The target is a plant O-methyltransferase dimerisation domain-containing protein from Methanobrevibacter.

Target sequence: MDEEKANLIAYVKSGKNRLKVLEIIKKHKKLVFASDIADEVGIRVNHMGTLLRELAEKGLLNNPNPSNKRQKLYQISEKGKEILNYFKE

Starting minibinder sequence: SNPYEGLFKRPEDRRIYRRVIARVQRKLKKLGIEFTKKSQLEAYKQISYVMPALRESVRNNPKEGEIFMENLANAIVDAIKDQ

Modelled complex:
């Protein structure tokens, strides 16, 4: 396991709801808004938006419309899938 | 040729829809996966849901619009592969 992967695993483990959000987004198998999943995770939409942005900054999610400040969409990235596979083992 | 194209009232949206569907068809062909009626409905649902955001990207930032269509097509193909 390389150092960058180990650091991302630790990051996902250390934050509240990080793993749960990644799992839920992967399950949806589509692009989602923060509002699509906030209730399922049990946090407010504004908090979900912050969390999604942070996960995308780490490369764990794709945000294909970064210029749109209001209608931000997210999907699981290939790196995000790789990290989730570690937690399934 | 896709049965759901006519459900988009804006000609602009129909053009965008065709562009995403063409990407999905090409990717499925490369994988040897049939684009069934059920899968065409799934593609329609995903595209229609994000169409307002996708239209905005295509209008205002064509390069971002291309990336968005590519990511959307990949998500649709992944969903079809898991059926």
């Amino acid at each position: 396991m390389d150092e960058e992967k180990a650091n991302l695993i630790a990051y996902v483990k250390s934050g509240k709801n990080r793993l749960k959000v990644l799992e839920i987004i992967k399950k949806h198998k589509k692009l989602v808004f923060a509002s699509d999943i906030a209730d399922e995770v049990g946090i407010r939409v504004n908090h979900m938006g912050t969390l999604l942005r942070e996960l995308a900054e780490k490369g764990l999610l794709n945000n294909p419309n970064p210029s749109n400040k209001r209608q931000k969409l997210y999907q699981i990235s290939e790196k995000g899938k790789e990290i989730l596979n570690y937690f399934k083992e | 040729s896709n049965p759901y194209e006519g459900l988009f009232k804006r000609p602009e949206d129909r053009r965008i829809y065709r562009r995403v569907i063409a990407r999905v068809q090409r990717k499925l062909k490369k994988l040897g996966i049939e684009f069934t009626k059920k899968s065409q409905l799934e593609a329609y649902k995903q595209i229609s849901y994000v169409m307002p955001a996708l239209r905005e990207s295509v209008r205002n930032n064509p390069k971002e619009g291309e990336i968005f269509m590519e990511n959307l097509a990949n998500a649709i193909v992944d969903a079809i592969k898991d059926q």

However plausible, the structures and binding effects described here were predicted, not measured.

## Mutant 1: Y49D+A53G

Judged against the starting design, the Y49D+A53G mutant's predicted hold on the target was looser. On binder helix 2, Y49 had rested against target F33 and D36 and hydrogen-bonded to the latter, while A53 met target Q71. Both smaller replacements only grazed the target, and binder F68 lost contact with target P64. Reduced packing probably explained the result, and the starting sequence remained the working design.

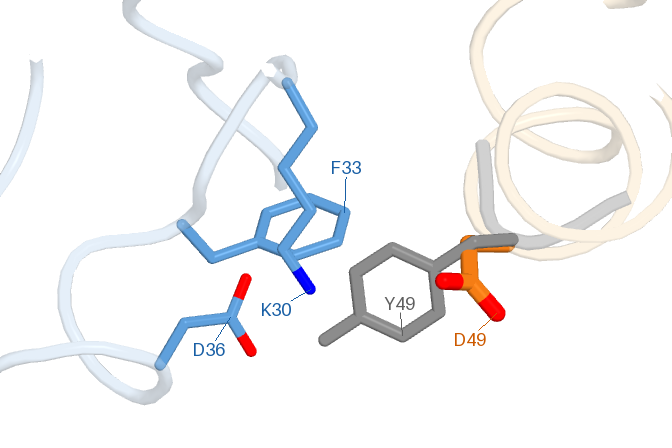
Y49D beside target K30, F33 and D36, with the old side chain gray, the new one orange and target residues blue. Here and below, any dashes link polar atoms that lie close in one sampled model; some don't hold up in repeat predictions, and the text doesn't count them.

## Mutant 2: F68P

Under F68P, interaction with the target was predicted to be strongly disfavoured. The F68 ring, on binder helix 3, had nestled among target L31, P64, N65 and L73; with proline, no reliable complex emerged. Proline removed a broad nonpolar surface and may also have distorted the helix.

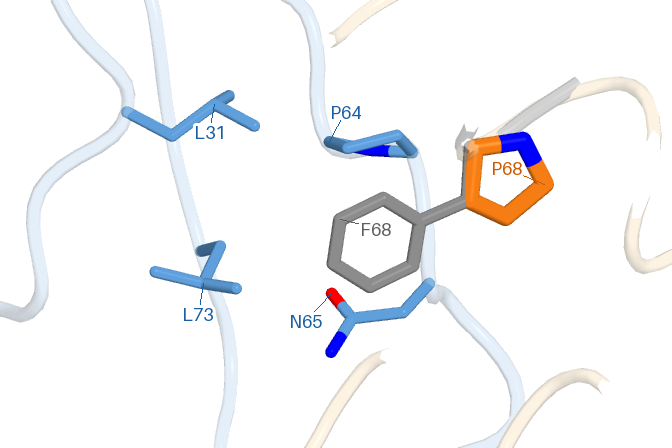
F68P superimposed on the earlier pose, with target L31, P64, N65 and L73.

## Mutant 3: N61Q

N61Q appeared inconsequential for predicted binding. The longer side chain reached from a binder loop to target S67, against which binder E64 now also packed. Binder Q46, however, lost its hydrogen bond to the backbone of target K29, perhaps offsetting these gains. The mutation was not kept.

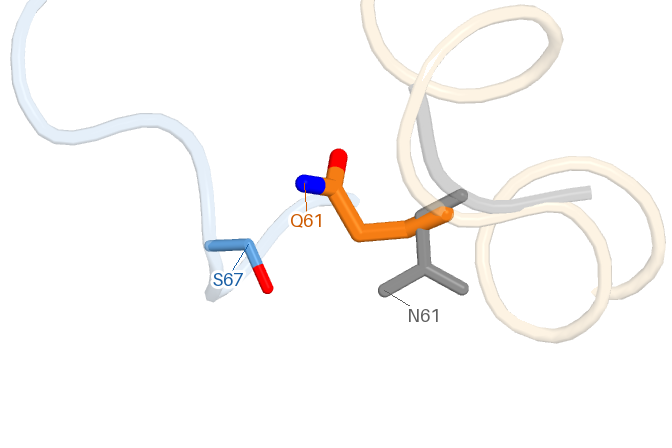
N61Q beside target S67.

## Mutant 4: D78E+A79M

Compared with the working design, the modelled hold of D78E+A79M was far looser. On binder helix 3, position 78 lost its salt bridge to target K81 while staying near the like-charged target E78, and M79 pressed against target K29 and K30. The binder shifted, and its Q46 and E56 switched hydrogen-bond partners. Either mutation could have driven this rearrangement.

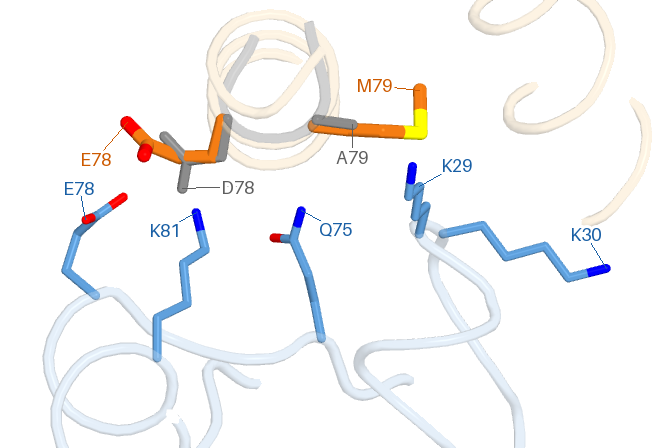
D78E+A79M near target K29, K30, E78 and K81, with the old binder superimposed on the new pose.

## Mutant 5: D82S

With D82S, interaction was predicted to be favoured. Near the end of binder helix 3, serine preserved the contact with target K29 but gave up aspartate's salt bridge to it, so the contacts did not explain the gain. D82S entered the working design.

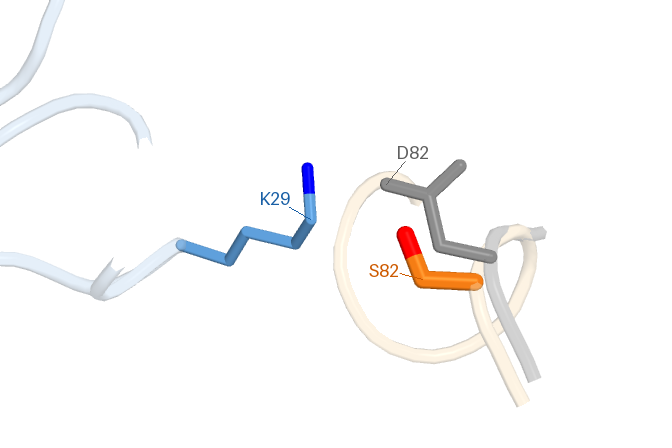
D82S beside target K29.

## Mutant 6: A53G+N61F

A53G+N61F seemed to matter little for computed binding. Glycine removed the helix 2 methyl group that had touched target Q71, while phenylalanine gave the binder loop a contact with target S67. The effects may have cancelled, or both may have been small. Neither mutation was retained.

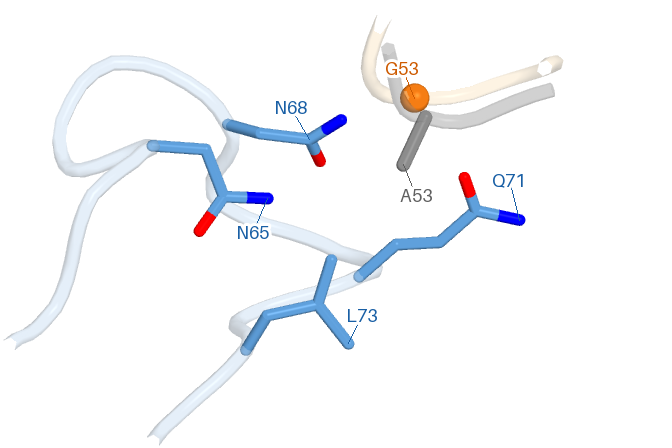
A53G near target N65, N68, Q71 and L73.

## Mutant 7: A53D+E64I

Relative to the working design, A53D+E64I had a much looser predicted hold, and the binder could not be placed reliably. E64, on binder helix 3, had lain along target N65 and P66 and hydrogen-bonded to target S67, including its backbone. An isoleucine side chain cannot form such bonds, and A53D put a charge where a methyl group had fitted. Either could have been costly.

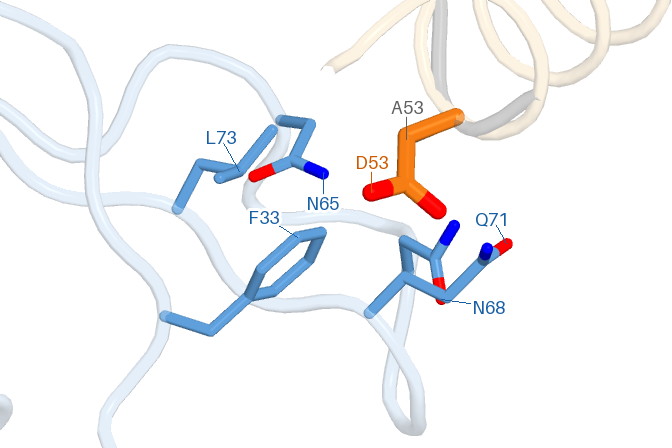
A53D superimposed on the earlier pose, near target F33, Q71 and L73.

## Mutant 8: Q46E+L72I

Under Q46E+L72I, the modelled interaction was heavily disfavoured. Glutamate lacks the amide donor of binder Q46, and the hydrogen bond from helix 2 to the target K29 backbone disappeared. On helix 3, I72 still touched target L31, but binder F68 no longer did, and binder N71 lost its backbone bond to target Q75. New contacts from helix 2 to target V32 and F33 evidently did not compensate.

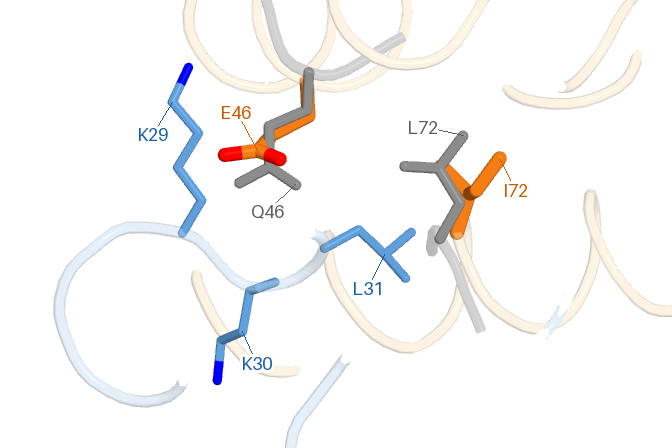
Q46E+L72I beside target K29, K30 and L31.

## Mutant 9: E56K+F68D

E56K+F68D appeared severely detrimental to predicted binding and yielded no dependable complex. E56K reversed the charge of a helix 2 residue that had hydrogen-bonded to target N68. F68D replaced the ring facing target L31, P64 and L73 with a carboxylate, presumably a poor match for that nonpolar patch.

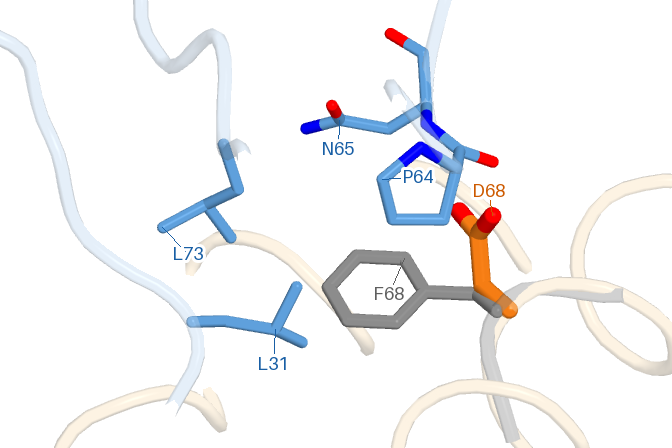
F68D superimposed on the earlier pose, with target L31, P64, N65 and L73.

## Mutant 10: Y17F

Judged against the working design, the computed hold of Y17F was neither firmer nor looser. This position on binder helix 1 made no lasting contact with the target, with or without its hydroxyl group. Tyrosine stayed.

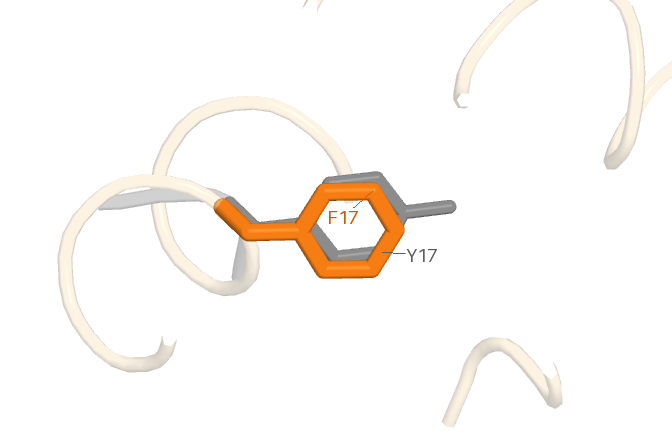
Y17F, with no target residue near enough to show.

## Mutant 11: Q25E+A53P

Under Q25E+A53P, interaction was expected to be favoured. Whereas binder A53 had packed only against target Q71, the proline ring also reached target F33 and L73. E25, on binder helix 1, made no consistent target contact. The added nonpolar packing was therefore the likelier cause, although neither mutation was tested alone. Both joined the working design.

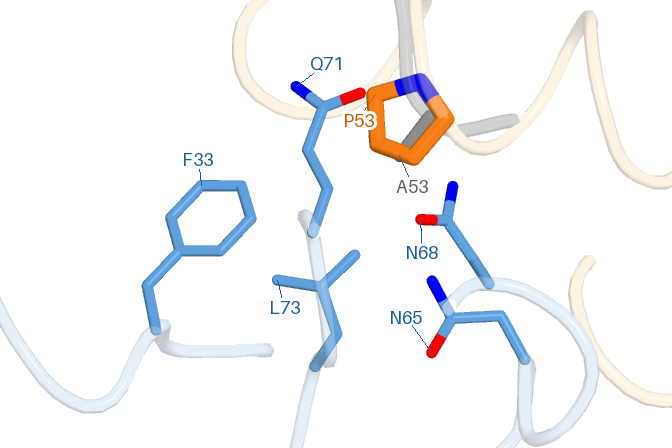
A53P near target F33, Q71 and L73.

## Mutant 12: P53V+D78E

P53V+D78E appeared highly detrimental to modelled binding. Valine still met target F33 and Q71 but missed L73, while binder position 78 exchanged its salt bridge with target K81 for proximity to target E78. The hydrogen bonds from binder Q46 and E56 to target K29 and N68 also vanished, suggesting a disturbance beyond the mutated sites.

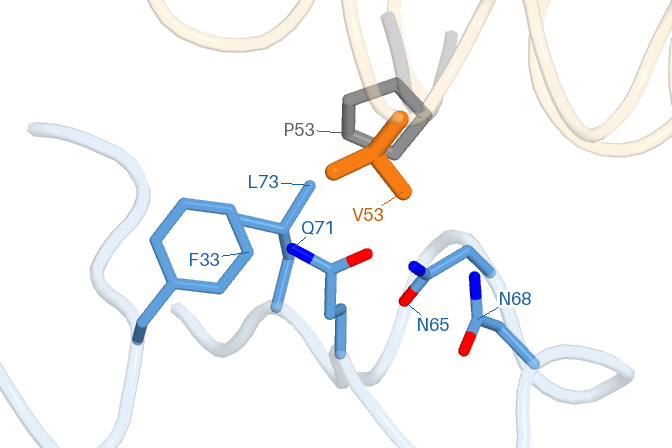
P53V near target F33, Q71 and L73.

## Mutant 13: E64Q+F68V

Beside the working design, E64Q+F68V had a far looser predicted hold, with no trustworthy bound arrangement. Glutamine removed the binder's charge next to target S67, and valine was probably too short to span target L31, P64 and L73. Their separate costs could not be resolved.

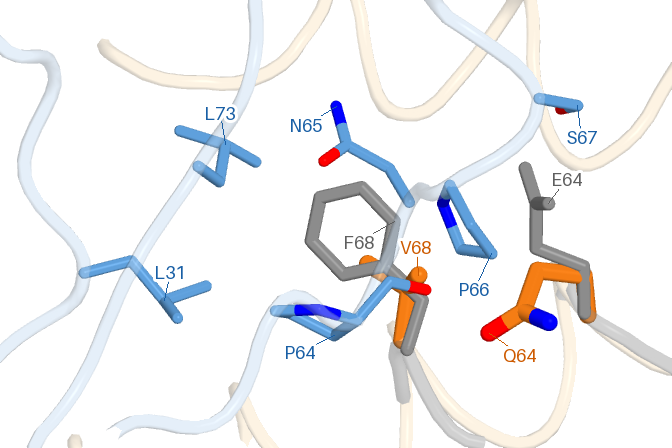
E64Q+F68V with target L31, P64, N65, P66, S67 and L73.

## Mutant 14: E64K+A75D

With E64K+A75D, the computed interaction was strongly disfavoured, and the binder's placement was uncertain. A lysine side chain cannot accept hydrogen bonds from target S67 as glutamate can. Farther along binder helix 3, A75 had sat against target K30, where aspartate may have fitted poorly despite its complementary charge.

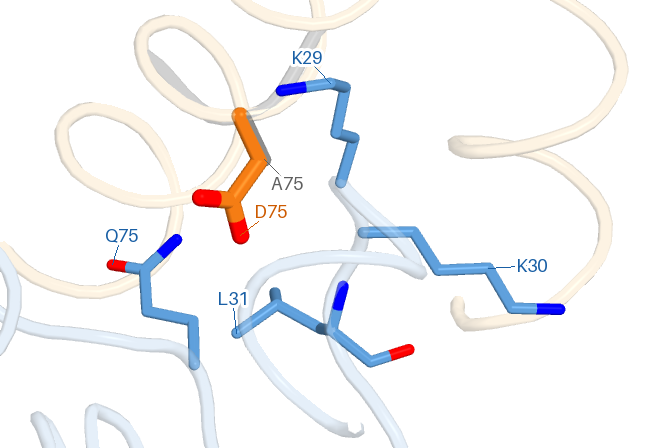
A75D superimposed on the earlier pose, with target K29, K30, L31 and Q75.

## Mutant 15: D78E

D78E alone appeared inconsequential for predicted binding and was not adopted. Glutamate lost the salt bridge and merely brushed target K29 and K81. That bridge thus seemed dispensable, and the large losses in mutants 4 and 12 probably depended on A79M and P53V, whether alone or in concert with D78E.

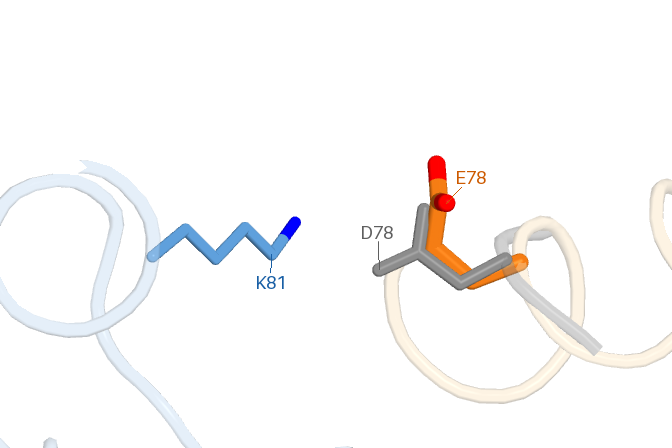
D78E beside target K81.

## Mutant 16: N61R+F68M

Compared with the working design, the expected hold of N61R+F68M was looser. Arginine touched and hydrogen-bonded to target S67, and binder I67 gained contact with target P64. Methionine still met target P64 and N65 but lost L31 and L73, suggesting that a flexible chain covered this patch less well than a flat ring.

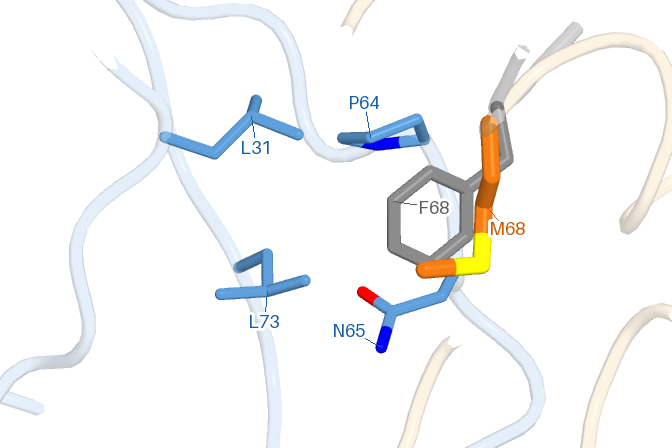
F68M among target L31, P64, N65 and L73.

## Mutant 17: E56Q+N71L

Under E56Q+N71L, interaction was predicted to be favoured. Binder Q56 kept the hydrogen bond to target N68 but surrendered a salt bridge to target R70. On helix 3, L71 packed against target N62 and P64 instead of P64 and Q75, while preserving its backbone bond to Q75. Binder A75 lost contact with target K30. Leucine may have suited the nonpolar ring of target P64, but its contribution was not isolated. Both mutations were kept.

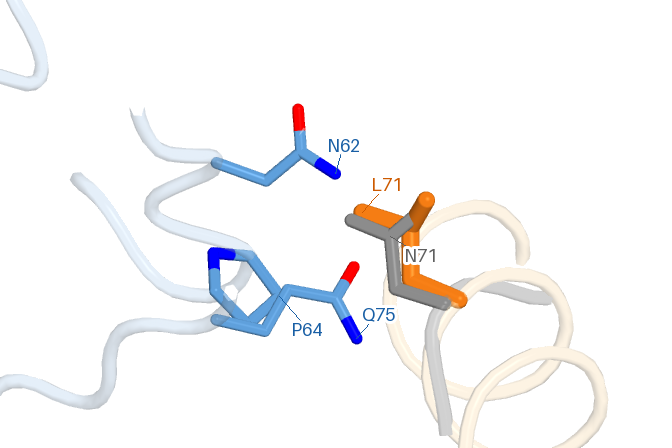
N71L beside target N62, P64 and Q75.

## The final design

The best design combined Q25E+A53P+E56Q+N71L+D82S and was predicted to bind far better than the starting design.

Final sequence: SNPYEGLFKRPEDRRIYRRVIARVERKLKKLGIEFTKKSQLEAYKQISYVMPPLRQSVRNNPKEGEIFMELLANAIVDAIKSQ

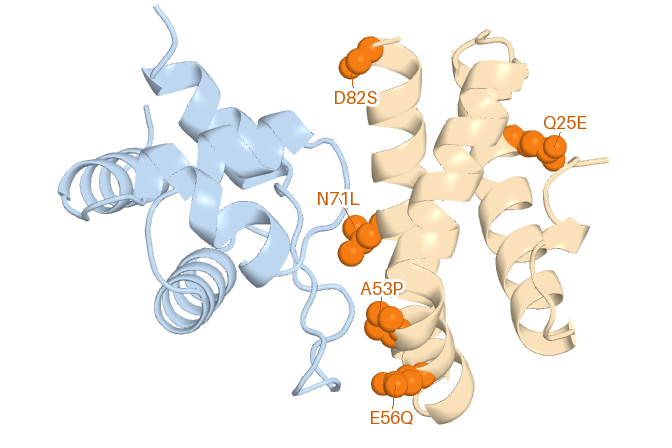
The final complex, with the target pale blue, the binder pale orange and the mutated side chains as orange spheres.

The predictions favoured a nonpolar centre on binder helices 2 and 3: aromatic F68 against target L31, P64 and L73, compact P53 against target F33, Q71 and L73, and L71 beside target P64, supported by binder V50 and L72. Around it, they favoured hydrogen-bonding side chains, pairing binder Q46 with the target K29 backbone, Y49 with target D36, Q56 with target N68 and E64 with target S67. Salt bridges seemed less important, and neutral serine was preferred to aspartate at binder position 82.

Every mutant that replaced binder F68 or E64 weakened predicted binding, although E64 was never changed alone. With the same caution about paired mutations, the predictions argued against acidic residues at binder positions 46, 49, 53 and 75, valine at 53 and methionine at 79.